The target is a thiamine-binding protein domain-containing protein from Deferribacterales.

Target sequence: MSAMVFFSATPIGKEESVSKYVARVVKKIKESGFNWQLTPMGTIVEGENLKEVLNVVADAVEELKDCNRISISIKIDYRRDRKSGLDKKVESVMSKIEK

Starting nanobody, numbered sequentially like the target: QVQLQESGGGLVQAGGSLRLSCAASGSGFFIILMGWYRQAPGKQRELVAAINFNGKAVYANSVKGRFTISRDNAANTVYLQMNSLKPEDTAVYYCNVEAYDEDFEEYDYWGQGTQVTVSS

Folding the sequences together gives this model.
């Protein structure tokens, strides 16, 4: 079971130095212990339980409590047949070229 | 969506070194795994090295200790430092990238290949 949650959180009405807000959110995601990846399009967090992953995203956004308005987009892919989508085991590629 | 640009191949004497690069470009994708494969004439394509987003790597036994894979996640670029090259390393080297698109569908992308020739 894999819940891949792609999200972006954008403070509204902030000016220069928004990178510090992104850094706070990413730090919280990193500390969660879930698989994660920062991309130009946003942040991906992956876990087995959707509720737990969404709680981590919510906790990370709470690091922006000094922002009056935050726009958040979330897209989720939830699959029973996937376990490690972001942290693909490199050994799995050894069979890729047979046949 | 993903385009791969390989560079760094060529002709080198045994014992020499080469560094391969592969830059991934495009939009609407998340790269999860990058690697290098090679194919010598008359042989099957074989894994040389692969590295995931977190920097964990695997190597073919024939290149362990001589080759080092690394990646720059900000540049979506993978590198293969090839040291102590041997004639048996002669092959076309292919960059491979596994990525998700915006709808979380997984795709493999392959480079065009770059020739590495090691003369004795």
């Amino acid at each position: 079971m894999s819940a891949m949650v792609f999200f972006s959180a954008t403070p509204i009405g902030k000016e220069e130095s928004v990178s510090k807000y992104v850094a706070r959110v990413v730090k919280k995601i990193k500390e969660s212990g879930f698989n994660w990846q920062l991309t130009p399009m946003g942040t991906i967090v992956e876990g087995e339980n959707l509720k737990e992953v969404l709680n981590v995203v919510a906790d990370a956004v709470e690091e922006l409590k000094d922002c009056n308005r935050i726009s958040i987009s979330i897209k989720i892919d939830y699959r029973r047949d996937r376990k490690s989508g972001l942290d693909k085991k490199v050994e799995s590629v050894m069979s890729k070229i047979e046949k | 969506q993903v385009q791969l640009q390989e560079s760094g191949g060529g002709l080198v004497q045994a014992g020499g070194s080469l560094r391969l690069s592969c830059a991934a470009s495009g939009s609407g994708f998340f790269i999860i795994l990058m690697g290098w494969y090679r194919q010598a004439p008359g042989k099957q394509r074989e894994l040389v090295a692969a590295i995931n987003f977190n920097g964990k790597a695997v190597y073919a036994n024939s290149v362990k200790g001589r080759f080092t894979i690394s990646r720059d996640n900000a540049a979506n670029t993978v590198y293969l430092q090839m040291n102590s090259l041997k004639p048996e390393d002669t092959a076309v080297y292919y960059c491979n990238v596994e990525a998700y698109d915006e709808d979380f569908e997984e795709y493999d992308y392959w480079g065009q290949g770059t020739q590495v020739t090691v003369s004795s």

Every structure and outcome here is a computed prediction, with nothing measured at the bench.

## Design 1: N52L/F104L

The starting nanobody is the baseline. Its N52 (CDR2) hydrogen-bonds to target D87 and touches V90, while its F104 (CDR3) lies against target M4, F6, K75 and D77. Modeling suggests that N52L/F104L loses much of its affinity. No reliable pose emerges. Leucine cannot keep N52's side-chain hydrogen bond, which may contribute.

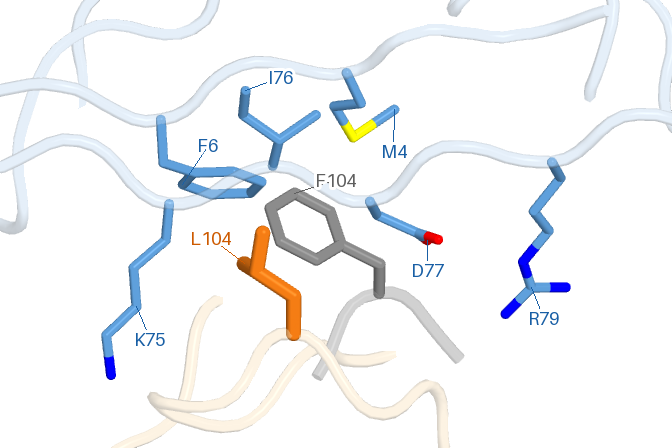
F104L beside target M4, F6, K75 and D77, with the old side chain gray, the new one orange and target residues blue. In every panel, a dashed line is a polar contact in that particular model; the discussion ignores those that don't recur across predictions.

## Design 2: F30L/N96W

Binder F30 (CDR1) covers target F6, T39, M41 and I44, and N96 (CDR3) hydrogen-bonds to target K96. With F30L/N96W in place, the binder is predicted to underperform the baseline. Its placement is uncertain, though tryptophan may be too bulky for the polar site.

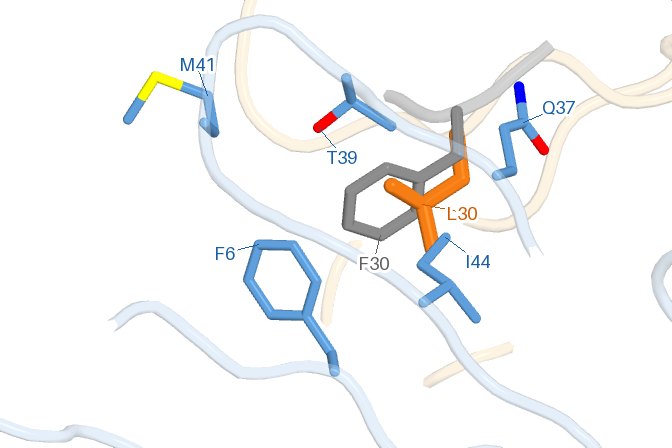
F30L near target F6, T39, M41 and I44.

## Design 3: F53L/K56F

In CDR2, F53 rests on target Q37, and K56 grazes target D87 and V90. The prediction for F53L/K56F is unfavorable. No dependable structure explains it, but losing a ring or a positive charge could matter.

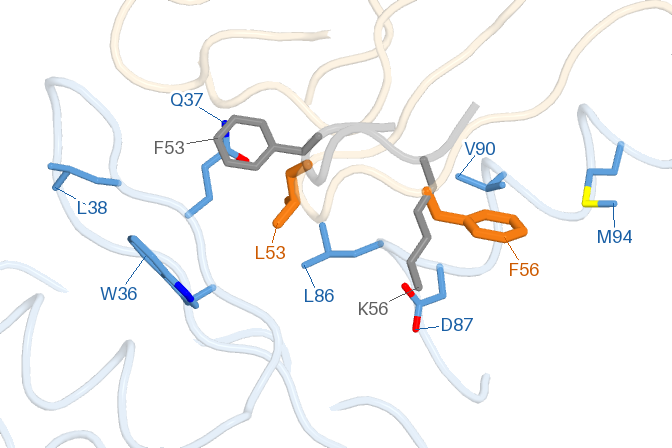
F53L/K56F near target Q37, D87 and V90.

## Design 4: I32F/V58E

Binder I32 (CDR1) contacts target L86, and V58 (CDR2) contacts target V90. The I32F/V58E design is expected to bind more loosely. The pose is unresolved; glutamate might be repelled by nearby target D87.

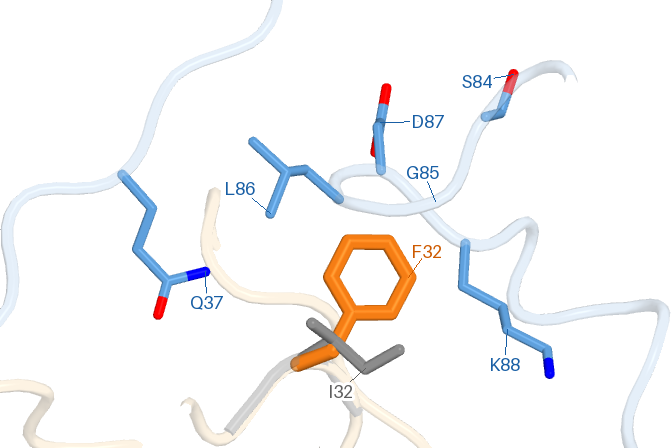
I32F laid onto the baseline pose, near target Q37, L86 and D87.

## Design 5: F30I/N96D

Binder F30 again starts on the target's F6/I44 patch, and N96 bonded to target K96. Modeling suggests that F30I/N96D loses affinity. Aspartate could in principle pair with the lysine, and without a trustworthy pose the loss is unexplained.

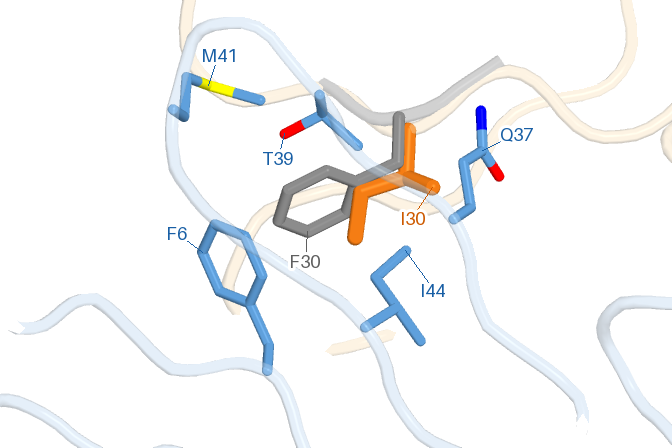
F30I near target F6, T39, M41 and I44.

## Design 6: A57T/D103F

Binder A57 (CDR2) skims target V90, and D103 (CDR3) forms a salt bridge with target K75. With A57T/D103F, predicted binding roughly matches the baseline, which stays. T57 remains peripheral and F103 finds no steady partner, so the bridge seems dispensable here.

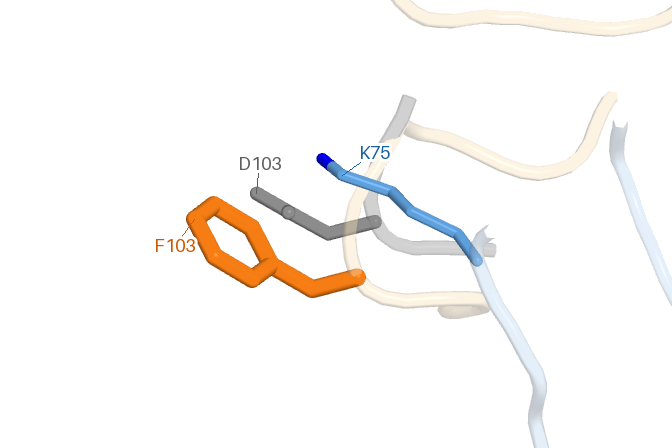
D103F beside target K75.

## Design 7: I32T/L33I/E98D/F104L

In CDR1, I32 touches target L86, and L33 touches target V90 and V93. In CDR3, E98 pairs with target K88 and K96, and F104 occupies the target's M4/F6/K75/D77 site. The prediction is favorable, and all four replacements enter the baseline.

The pose shifts. Binder T32 makes little contact, I33 meets target G85, L86 and K89, and D98 bridges target K88 and K89. Binder L104 fits against target F6, K75, I76 and D77. The shorter acid and reshaped hydrophobic groups may suit this seating together. F104L also appears in design 1, so its partners evidently matter.

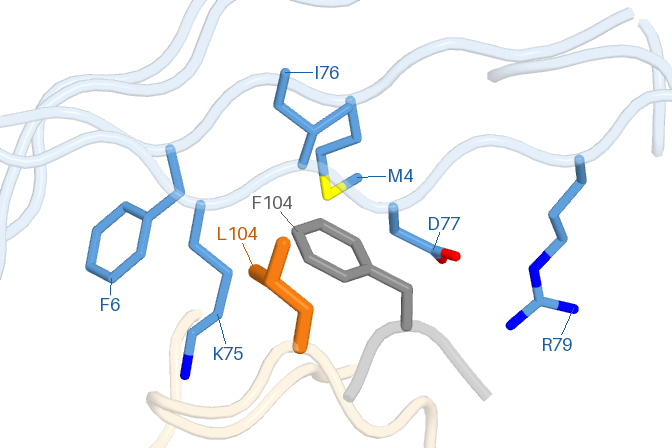
F104L among target F6, K75, I76 and D77.

## Design 8: I33V/D98N/Y100I/E102D

Binder I33 lies on target G85, L86 and K89, and D98 bridges target K88 and K89. In CDR3, Y100 touches target M4 and E102 touches target M41. This design is expected to bind more loosely. V33 loses target L86, and neutral N98 keeps only a hydrogen bond to target K89. Binder I100 moves to target I44, and D102's backbone bonds to target K75. Lost packing and charge pairing plausibly outweigh the additions.

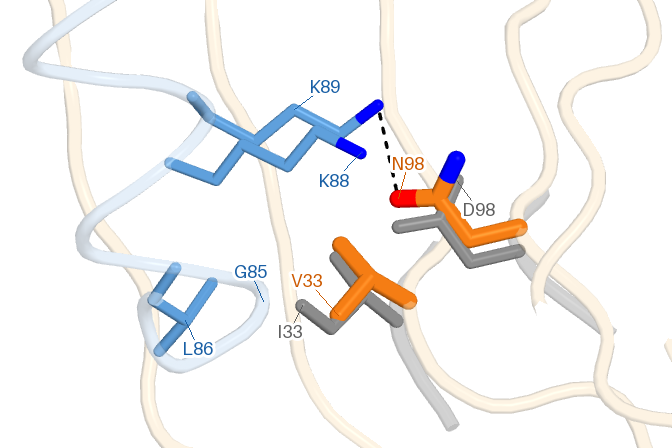
I33V/D98N near target G85, L86, K88 and K89.

## Design 9: I31L/N54I/A57F/L104Y

The backbone of binder I31 (CDR1) bonds to target Q37, and N54 (CDR2) bonds to target W36's backbone. Binder A57 brushes target L86, while L104 fills the site by target F6. Modeling suggests a large loss of affinity. No credible pose results; crowding by the two new rings is one possibility.

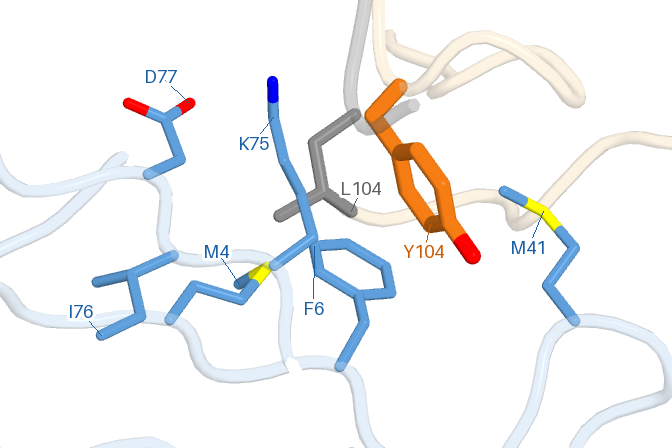
L104Y near target F6, K75, I76 and D77.

## Design 10: F53W/E102Y

Binder F53 lies along target W36 and Q37, and E102 touches target M41. With F53W/E102Y, the binder is predicted to outbind the baseline, and both replacements are kept. W53 extends to target L38, while Y102 covers target F6, T39 and M41. The larger ring probably buries more of the strand, and tyrosine likely suits the mostly nonpolar patch better than glutamate.

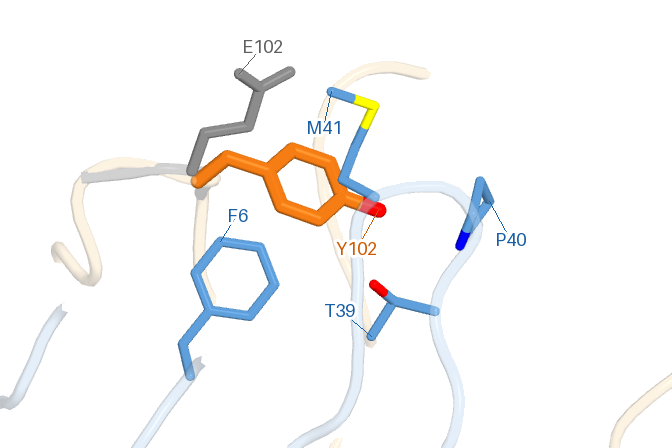
E102Y near target F6, T39 and M41.

## Design 11: T32H/N54M/D103W/L104V

Binder T32 grazes target M4 and Q37, and N54 bonds to target W36. Binder D103 pairs with target K75, and L104 reaches target F6, K75, I76 and D77. The prediction is strongly unfavorable. H32 and M54 touch target M4 and N35, but W103 gives up the salt bridge and V104 loses target I76. Binder I31's bond to target Q37 and D98's bridge to target K88 also disappear, suggesting widespread loosening.

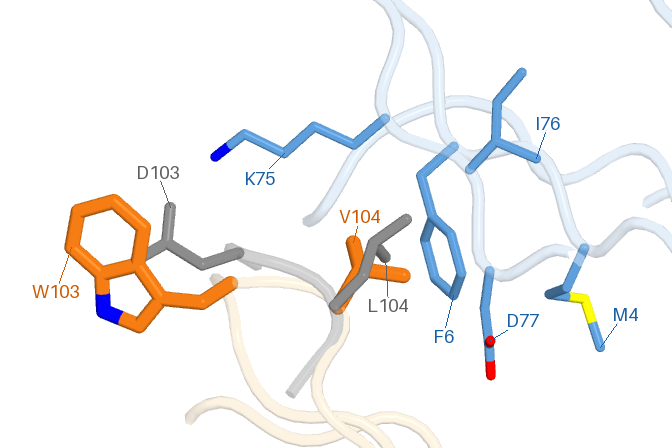
L104V/D103W near target F6, K75, I76 and D77.

## Design 12: F30M/V58A/N96F/Y100F

Binder F30 contacts target T39 and I44, V58 contacts target L86 and V90, and N96 skims target K89. Binder Y100 touches target M4 and hydrogen-bonds to target R82. Weaker binding is expected. The pose shifts: M30 adds target F6, A58 moves to target V93 and M94, and F96 leans on target K89. Binder F100 lacks the hydroxyl to bond target R82. Binder positions 52, 56 and 58 all leave target L86, a possible cause.

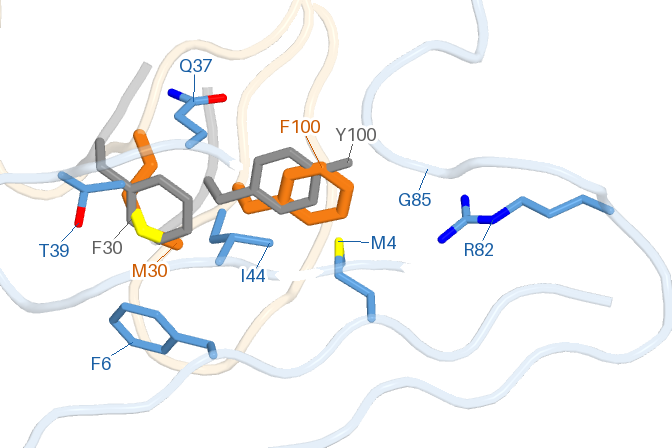
F30M/Y100F near target M4, F6, I44 and R82.

## Design 13: F30I/N54S/V58R/Y100R

Binder F30 sits on target T39 and I44, N54 bonds to target W36, V58 covers target L86 and V90, and Y100 meets target M4 and R82. Modeling suggests a gain in affinity, and all four replacements join the baseline.

Binder I30 adds target F6, while S54 gives up the hydrogen bond. R58 keeps its packing and bridges target D87. R100 stays on target M4 and bridges target D77, despite target R82's nearby positive charge. Arginine's long stem and charged tip plausibly suit both sites, though no replacement is tested alone.

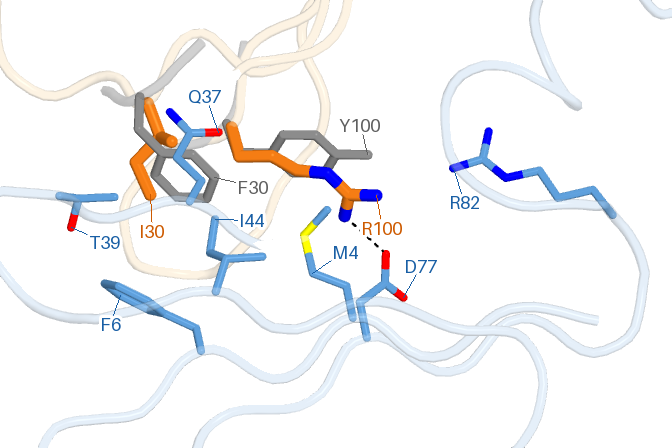
F30I/Y100R near target M4, F6, I44, D77 and R82.

## Design 14: K56P/D98L/R100D/L104W

Binder K56 rests on target L86, D98 pairs with target K88 and K89, R100 pairs with target D77, and L104 sits beside target F6. The variant is predicted to fall far below the baseline. Its pose is unreliable, but leucine cannot form salt bridges, and D100 would face another acid.

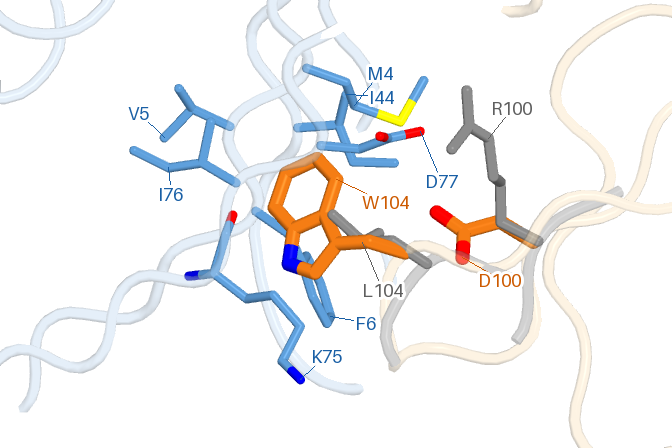
L104W/R100D laid onto the baseline pose, near target F6, K75 and D77.

## Design 15: D98E/L104S

Binder D98 bridges target K88 and K89, and L104 contacts target F6, K75, I76 and D77. The prediction for D98E/L104S is strongly unfavorable. In a shifted pose, E98 scarcely reaches target K89. Binder S104 touches target F6 and bonds to target D77, but leaves K75 and I76. Binder I31 loses its bond to target Q37. Acid length and hydrophobic bulk may both matter.

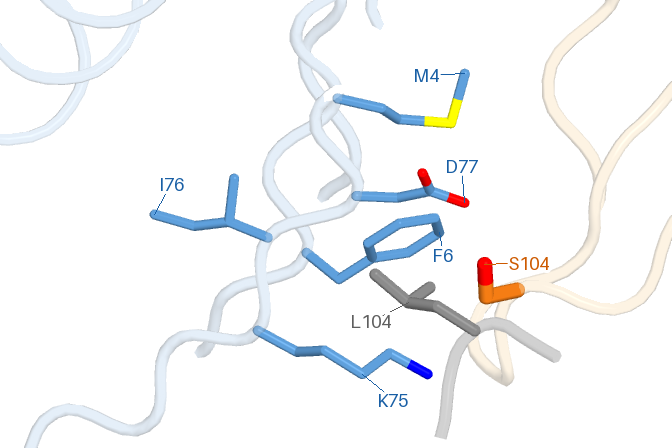
L104S near target F6, K75, I76 and D77.

## Design 16: T32S/I33T/N96G/E106D

Binder T32 brushes target Q37, I33 lies on target G85, L86 and K89, and N96 bonds to target K89. Binder E106 (CDR3) bridges target R79, R82 and K88. Much looser binding is expected. No convincing pose forms; the smaller side chains may simply fall short of their partners.

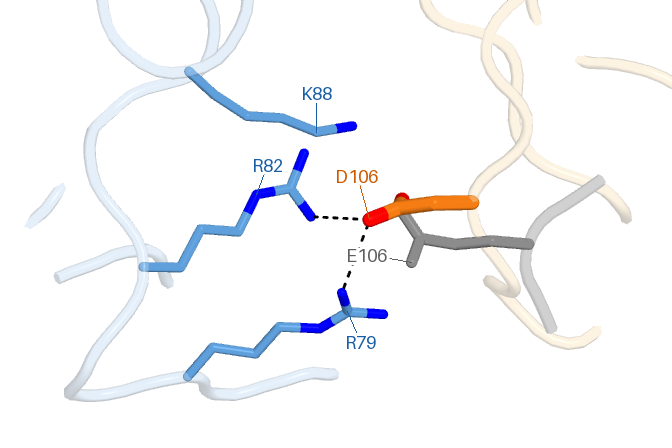
E106D near target R79, R82 and K88.

## Design 17: Y102V/L104Y

Binder Y102 covers target F6 and M41, with L104 also against F6. Modeling suggests that Y102V/L104Y loses much of its affinity. V102 trades target M41 for I44, and Y104 trades target F6 for M4 while bonding to target K75's backbone. Binder I30 slides off target F6 and T39, and I31's backbone bond breaks. Moving the ring seems to unsettle both loops.

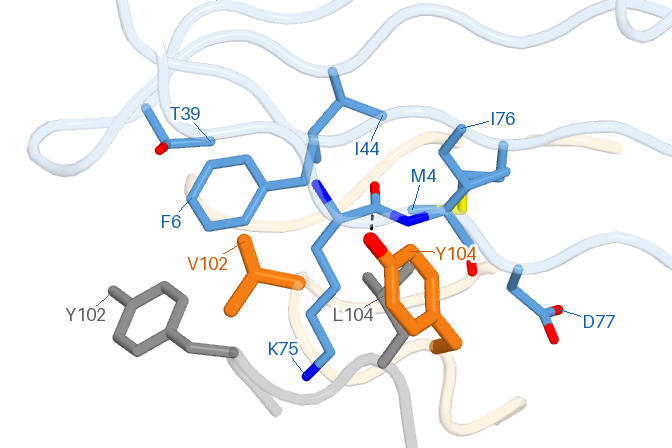
L104Y/Y102V near target M4, F6, I44 and K75.

## Design 18: I30A/D98N/D103S/E106K

Binder I30 contacts target F6, T39 and I44, while D98, D103 and E106 pair with the target's lysines and arginines. With these replacements, the binder is predicted to trail the baseline badly. No pose is dependable, but removing three acids and adding a lysine probably undermines attraction to this basic surface.

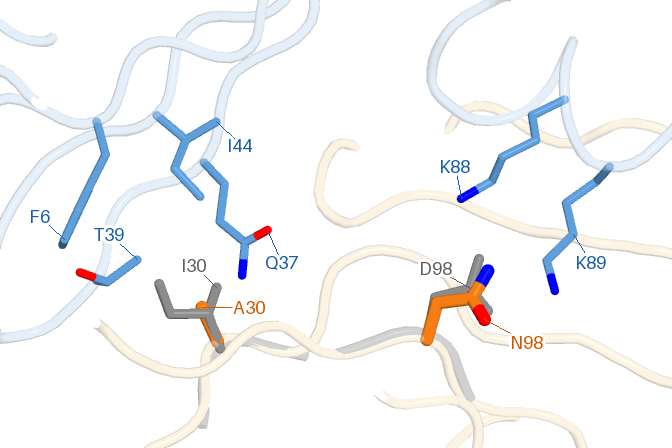
I30A/D98N laid onto the baseline pose, near target F6, I44, K88 and K89.

## What the predictions favor

Design 13 is the best overall, with a confidently modeled interface and far stronger predicted binding than the start.

Final sequence: QVQLQESGGGLVQAGGSLRLSCAASGSGFIITIMGWYRQAPGKQRELVAAINWSGKARYANSVKGRFTISRDNAANTVYLQMNSLKPEDTAVYYCNVDARDYDLEEYDYWGQGTQVTVSS

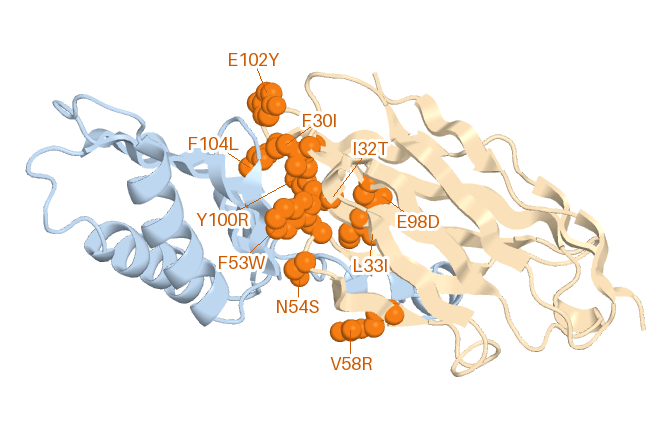
The final complex, with the target pale blue, the binder pale orange and side chains that differ from the start as orange spheres.

Because replacements come in groups, individual preferences are inferences. The predictions favor hydrophobic cover around target F6 from binder I30, Y102 and L104. They also favor a broad ring at binder 53 along target W36 to L38, I31's backbone bond to target Q37, and I33 against target L86.

Charges should complement the target: aspartate at binder 98 for K88 and K89, glutamate at 106 for R79, R82 and K88, and arginines at 58 and 100 for D87 and D77. Binder D103's bridge looks less essential, at least in the starting pose.

The modeled losses argue against neutralizing or reversing these charges in combination, or trimming the side chains at binder 33 and 102. In the later pose, they also argue against exchanging L104 for a smaller residue or a large ring.